The target was an H15 domain-containing protein from Chalcidoidea.

Target sequence: MSVRSSSTPRASSGHCSLTAKLVRDAVKELEKRRQRVPLSLLLTHFQQRLPVQRNVELLKHEILEQATKAVKLGYLRQFADGSYCLSTLRWQATVEEFGWD

Starting minibinder: SERERVKRVFVENFRKLARNADRVTPSMMRRLENEYAEVVKENGFSDAELRQLYRKELGVELPEGLSPKQIMRAVYEALKAQQ

Predicted complex (target, then binder):
Amino acid sequence: MSVRSSSTPRASSGHCSLTAKLVRDAVKELEKRRQRVPLSLLLTHFQQRLPVQRNVELLKHEILEQATKAVKLGYLRQFADGSYCLSTLRWQATVEEFGWD
Amino acid sequence: SERERVKRVFVENFRKLARNADRVTPSMMRRLENEYAEVVKENGFSDAELRQLYRKELGVELPEGLSPKQIMRAVYEALKAQQ
């Protein structure tokens, strides 16, 4: 008990986990300047704004994972080149997010 | 077609909102109104087209001249009253 540190690496890491909602919001912001939002732009966006994973390849994987989830949930649409935009069905996705049914 | 699919989604989404009206907060409603208005504009739905849809599928009659946010709120309130 007395030998345990009150600050563990996990408790003090400080980097935040990305979510499908955060990726959706990033795409919404970035879409103001581009018709389609590539993964590279999302990467730069998060690195500049949030204390995200510092390993670039792990961060890319996390972004891709959450963007894929956002597409499945109906927030985003993915184009053949892998870029994203907001889905025209996102109003339904927002209601589903509330978790009622 | 995609347009017809989006209309069916709108109808089902309104039904879900009405079924869960006891759990809709003011902040949820503001977010839903804003998003509804964005999506209506992006899909290019006319006021008349949506009024016809809601009359036919939901039994909701709306006056002309409402903004998209006002339409969203009016449909929701009318469905709540039908329950």
């Amino acid at each position: 008990m007395s030998v345990r540190s009150s600050s563990t690496p996990r408790a003090s890491s400080g980097h935040c986990s990305l979510t499908a909602k955060l990726v959706r919001d990033a795409v919404k912001e970035l879409e103001k300047r581009r018709q389609r939002v590539p993964l590279s732009l999302l990467l730069t966006h998060f690195q500049q704004r949030l204390p995200v994973q510092r390993n670039v390849e792990l961060l890319k994987h996390e972004i891709l994972e959450q963007a894929t989830k956002a597409v499945k949930l109906g927030y985003l649409r993915q184009f053949a080149d892998g870029s994203y935009c907001l889905s025209t069905l996102r109003w339904q996705a927002t209601v589903e997010e509330f978790g009622w049914d | 077609s995609e347009r017809e699919r989006v209309k069916r989604v709108f109808v089902e989404n309104f039904r879900k909102l009405a079924r869960n009206a006891d759990r809709v907060t003011p902040s949820m409603m503001r977010r839903l109104e804003n998003e509804y208005a964005e999506v209506v504009k992006e899909n290019g739905f006319s006021d008349a087209e949506l009024r016809q849809l809601y009359r036919k599928e939901l039994g909701v009659e709306l006056p002309e001249g409402l903004s998209p946010k006002q339409i969203m709120r009016a449909v929701y309130e009318a469905l709540k009253a039908q329950q």

All structures and binding effects described here were computed, and none is an experimental finding.

The first step was N43S, in the binder's second helix, where Asn43 only grazed the target's Thr88. Under this variant, interaction with the target was predicted to be favoured. The smaller serine made equally light contact, but nearby the binder's Val39 settled against Thr88. Meanwhile, binder Val6 left target Leu89, and binder Arg19 lost its salt bridge to target Asp101. A small change in seating may have helped, though these contacts offered no clear explanation. N43S became the running best.

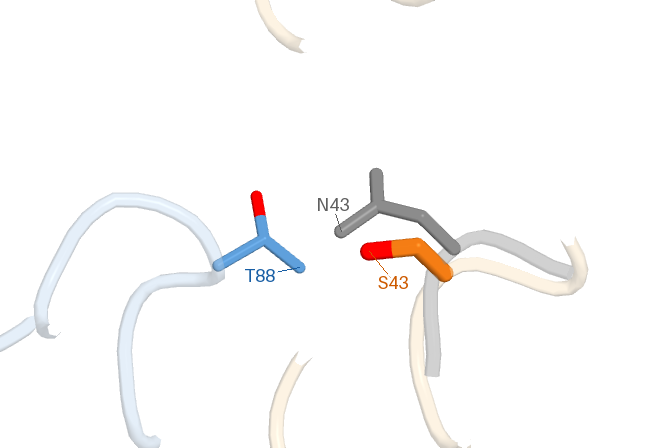
N43S beside the target's Thr88, with the old side chain in gray, the new one in orange and target residues in blue. Here and below, any dashes link polar atoms that lie close in one sampled model; the discussion ignores those that don't recur across predictions.

Next came K16D in the first helix. Lys16 had rested against the target's Val95 and formed a salt bridge with its Glu96. Predicted affinity went down. The aspartate touched and hydrogen-bonded to target Trp100, but gave up both of the lysine's partners. A short, negative side chain was probably a poor match for this acidic stretch of the target, so Lys16 stayed.

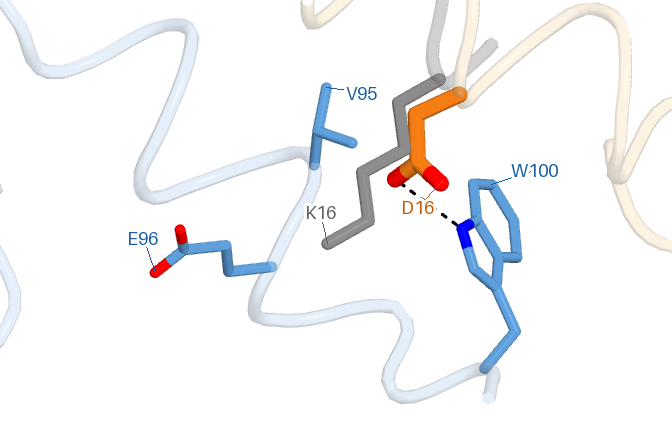
K16D with the target's Val95, Glu96 and Trp100.

L17V shortened the neighbouring residue, a leucine that lay against the target's Trp91, Val95 and Trp100. Judged against the running best, the variant's modelled hold was neither firmer nor looser. Valine still met Val95 and Trp100 but no longer reached Trp91, suggesting that a smaller hydrophobic residue was enough here. The running best was unchanged.

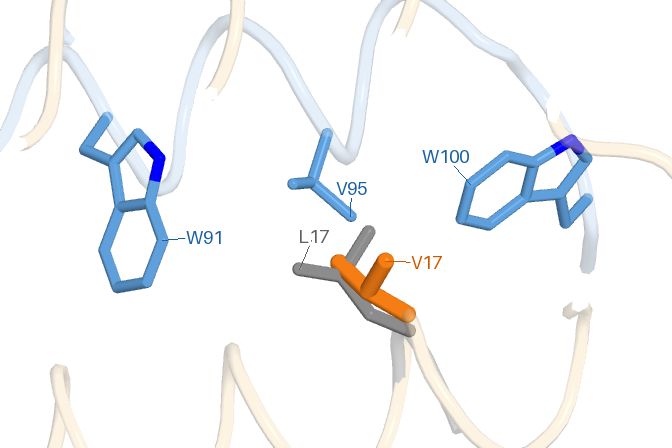
L17V with the target's Trp91, Val95 and Trp100.

The following step paired two substitutions, L17V/Y54H. Leu17 again started out against the same hydrophobic patch, while Tyr54, in the binder's third helix, had no lasting contact with the target. The pair was predicted to favour complex formation. Val17 behaved as before and His54 stayed out of the interface, but binder Val6 gained contact with target Thr88, and binder Val9 with target Trp91. Since L17V alone had been neutral, Y54H appeared to make the difference, at least alongside the valine. Any effect was presumably indirect, perhaps through the way the helices sat together. Both substitutions were carried forward.

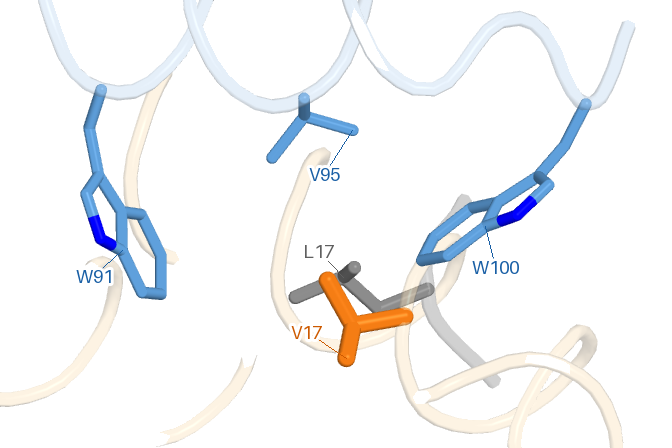
L17V, from the L17V/Y54H pair, with the target's Trp91, Val95 and Trp100.

V39Q changed a second-helix valine that nestled against the target's Thr88 and Arg90. Under this variant, the predicted interaction was strongly disfavoured. No reliable bound arrangement emerged, so the glutamine's contacts could not be read. One plausible reason was that the site suited a compact, nonpolar side chain and had little room for a longer one. Val39 was retained.

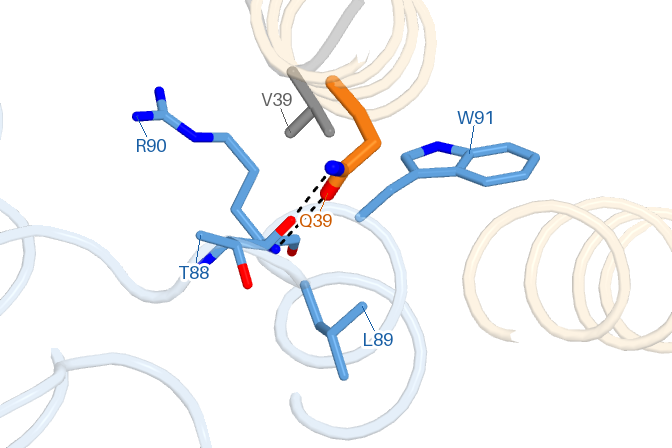
V39Q with the target's Thr88, Leu89, Arg90 and Trp91.

L32F/E38Q altered two residues of the same helix. Leu32 touched the target's Trp91 and Phe98 and hydrogen-bonded to Trp91 through its own backbone, while Glu38 formed salt bridges with the target's Lys28 and Arg90. Predicted affinity fell sharply, and the binder could not be placed with confidence. Phenylalanine may have crowded the aromatic residues, or the neutral glutamine may have cost too much electrostatic attraction. This step could not separate the two, and neither was kept.

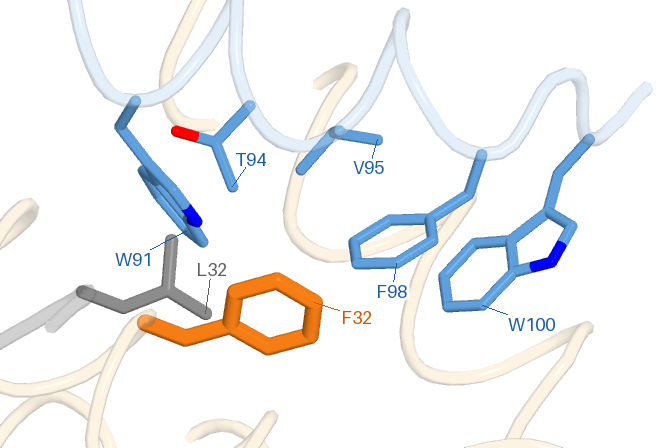
L32F, from the L32F/E38Q pair, with the target's Trp91, Thr94, Val95, Phe98 and Trp100.

Then came E35T, also in the second helix, where Glu35 lay against the target's Thr94 and made a hydrogen bond to it. Compared with the running best, the computed hold was much looser. Threonine touched target Arg90 and Trp91 instead. Binder Val9 also slipped off Trp91, and binder Arg31 came close to the similarly charged Lys21 of the target. The glutamate's reach and its hydrogen-bond-accepting carboxylate seemed to help position the binder, and it stayed.

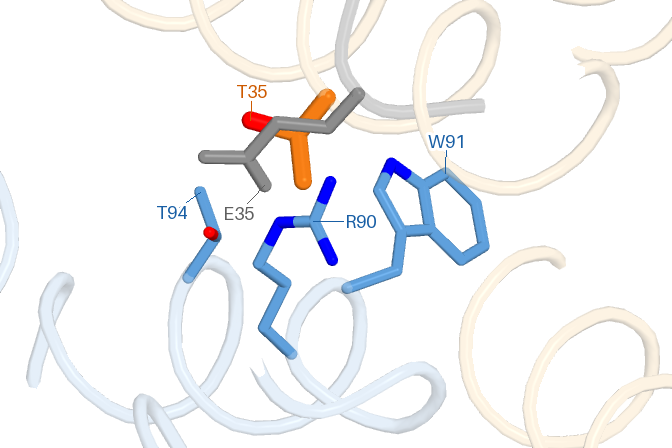
E35T with the target's Arg90, Trp91 and Thr94.

V9I/M72F enlarged two hydrophobic residues. Val9, in the first helix, touched the target's Trp91 and Gln92, and Met72, in the fourth, also met Trp91. The pair was predicted to disfavour complex formation. Ile9 kept Gln92 but traded Trp91 for target Leu89, while Phe72 remained on Trp91. Binder Asn13 gained a hydrogen bond to the Trp91 backbone, evidently without making up the difference. Extra bulk may have disturbed the fit around the tryptophan, though neither substitution could be singled out. Both were dropped.

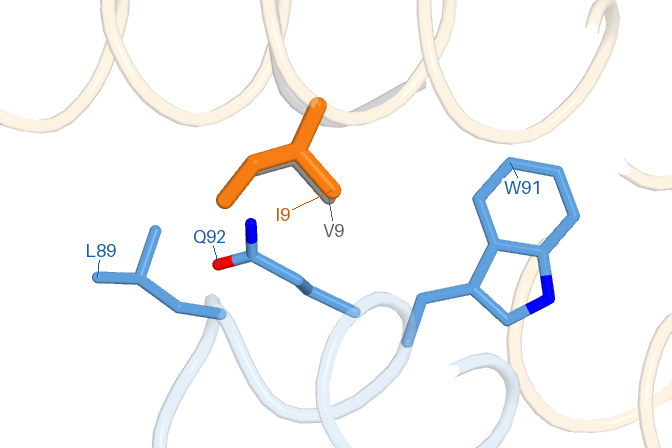
V9I, from the V9I/M72F pair, with the target's Leu89, Trp91 and Gln92.

E35L/Y36F removed polar groups from adjacent second-helix residues: Glu35, the hydrogen-bond partner of target Thr94, and Tyr36, which leaned on target Trp91. Under this variant, the modelled interaction was heavily disfavoured. Leu35 touched Arg90, Trp91 and Thr94 but could not make the hydrogen bond, and Phe36 stayed against Trp91. The binder's Val6, Val9 and Val39 lost contact with Thr88, Trp91 and Arg90, respectively. The resemblance to E35T made the missing glutamate a reasonable suspect, although a cost from Y36F could not be excluded. The running best stood.

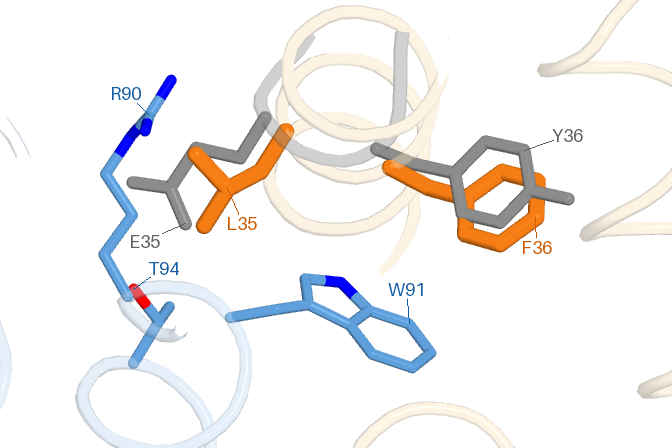
E35L and Y36F with the target's Arg90, Trp91 and Thr94.

E38R reversed the charge of the binder glutamate that bridged the target's Lys28 and Arg90. Predicted affinity dropped steeply, and no dependable complex was obtained. The likely reason was electrostatic: arginine could not replace the salt bridges and would bring a positive charge to an already positive patch. Glu38 remained.

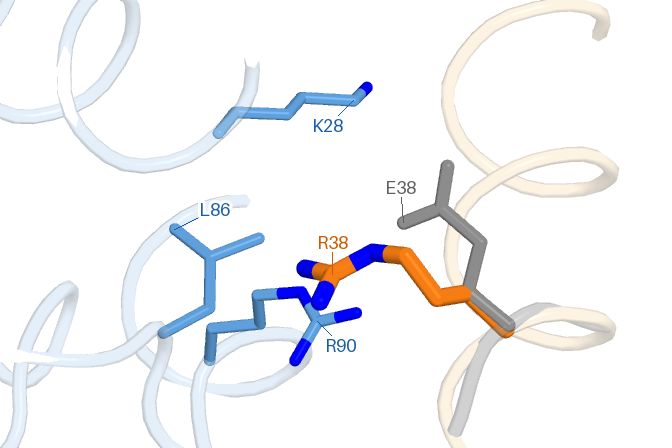
E38R, laid onto the earlier design's pose, with the target's Lys28, Leu86 and Arg90.

F10G removed a first-helix side chain altogether, a phenylalanine that sat against the target's Trp91. Against the running best, the predicted hold was far looser. Glycine scarcely reached the tryptophan, and binder Val6 and Val9 came away from Thr88 and Trp91, respectively. Losing the ring probably left a gap beside Trp91, and glycine's flexibility may also have weakened the helix. Phe10 was kept.

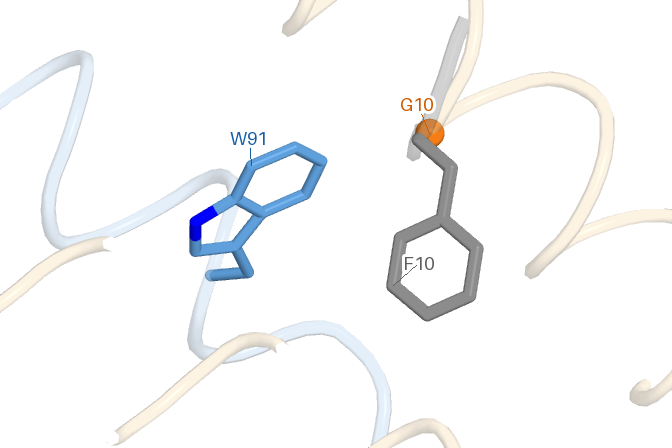
F10G beside the target's Trp91.

R31Q neutralized a second-helix arginine with mixed surroundings: it formed a salt bridge with the target's Glu97 but also lay near the target's positive Arg24. The substitution was predicted to favour complex formation. Glutamine had neither charge interaction and rested against target Thr94. Relief from repulsion, together with this packing, apparently outweighed the lost salt bridge. R31Q joined the running best.

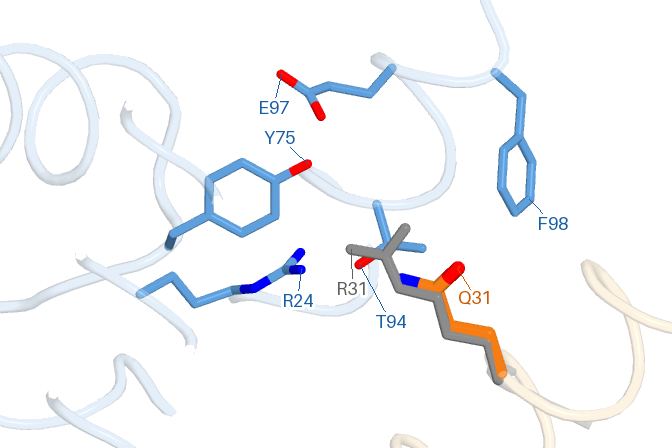
R31Q with the target's Arg24, Tyr75, Thr94, Glu97 and Phe98.

M28F put an aromatic ring in the second helix where Met28 touched the target's Phe98. Under this variant, interaction was computed to be strongly disfavoured. Phe28 reached both Phe98 and Trp100, and binder Lys16 also picked up Trp100. However, binder Val17 lost Trp100 and binder Leu32 lost Phe98. The rigid ring seemed to displace its neighbours' packing where the flexible methionine had fitted among them, so Met28 stayed.

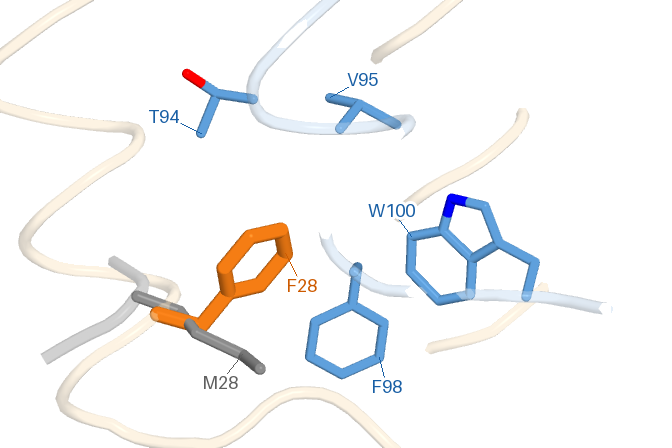
M28F with the target's Thr94, Val95, Phe98 and Trp100.

V39F returned to the binder valine lying against target Thr88 and Arg90. Predicted affinity went down by a wide margin, again with no trustworthy placement of the binder. A polar and a nonpolar replacement had now fared alike, which pointed to size or shape as the constraint. The valine was left in place.

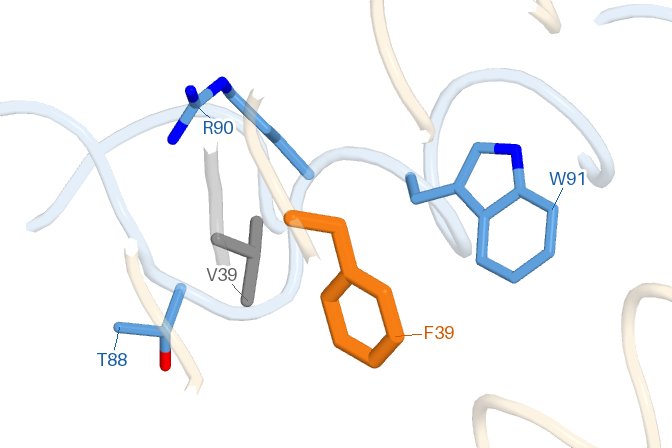
V39F with the target's Thr88, Arg90 and Trp91.

L32P replaced the binder leucine that contacted target Trp91 and Phe98 and made the backbone hydrogen bond to Trp91. Relative to the running best, the modelled hold was much looser. Proline touched Trp91, Thr94 and Phe98, but the hydrogen bond disappeared. Binder Glu35 shifted its packing from Thr94 to Arg90 and Trp91, while binder Val6 and Val9 lost Thr88 and Trp91, respectively. Proline tends to distort helices, and it probably upset the geometry of this one. It was not carried forward.

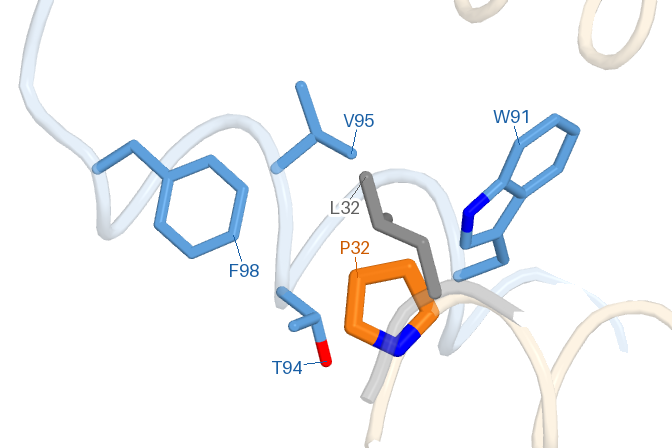
L32P with the target's Trp91, Thr94, Val95 and Phe98.

E38N exchanged the salt-bridging binder glutamate beside target Lys28 and Arg90 for a shorter, neutral residue. It was predicted to disfavour complex formation strongly. Asparagine only brushed those residues, and binder Glu35 formed a salt bridge with Arg90 while losing its hydrogen bond to Thr94. Every variant that lacked the negative charge at position 38 had fared badly, suggesting that the charge itself mattered. Glu38 was retained.

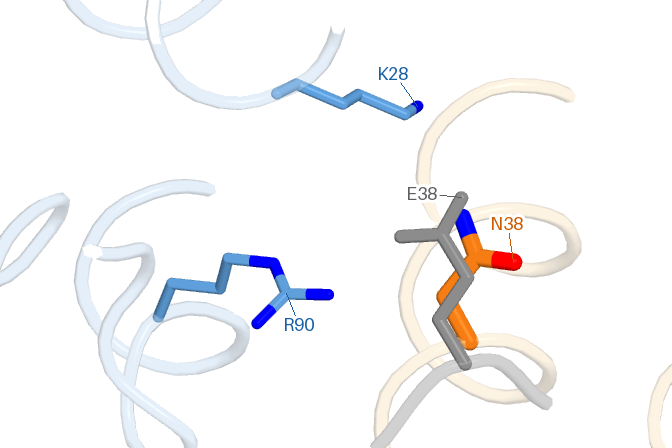
E38N with the target's Lys28 and Arg90.

The best design overall carried L17V/R31Q/N43S/Y54H. Its predicted binding was far better than that of the starting design, and its interface was modelled with confidence.

Final sequence: SERERVKRVFVENFRKVARNADRVTPSMMRQLENEYAEVVKESGFSDAELRQLHRKELGVELPEGLSPKQIMRAVYEALKAQQ

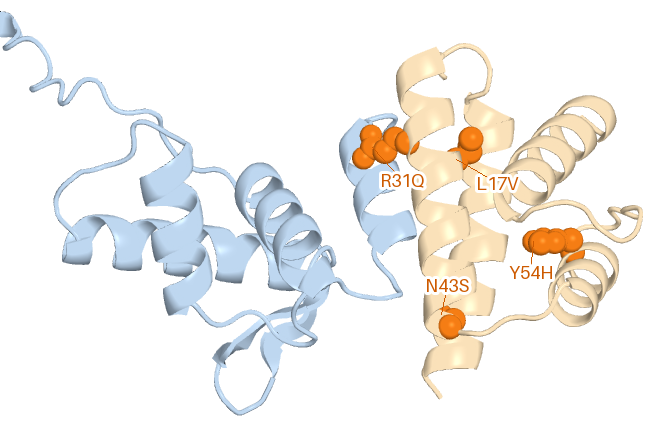
The whole final complex, with the target in pale blue, the binder in pale orange and side chains that differ from the start as orange spheres.

For this target, the predictions favoured a close, largely hydrophobic fit around its Trp91, supplied by the binder's Val9, Phe10, Asn13, Phe14, Leu32, Tyr36 and Met72. A large ring at binder position 10 and an undistorted helix at 32 appeared especially valuable. The target's Val95, Phe98 and Trp100 suited moderately sized nonpolar partners, such as valine or leucine at 17 and methionine at 28, while its Thr88 and Arg90 suited a compact valine at 39.

Among the binder's polar positions, the predictions favoured glutamate at 38 facing target Lys28 and Arg90, glutamate at 35 hydrogen-bonding to target Thr94, lysine at 16 near the target's acidic residues, and neutral glutamine at 31 near target Arg24. Ser43 and His54 belonged to the favoured design too, for less evident reasons. The changes to avoid, by these predictions, were replacing the glutamate at 35 or 38, putting aspartate at 16, adding bulk at 28 or 39, and placing glycine at 10 or proline at 32.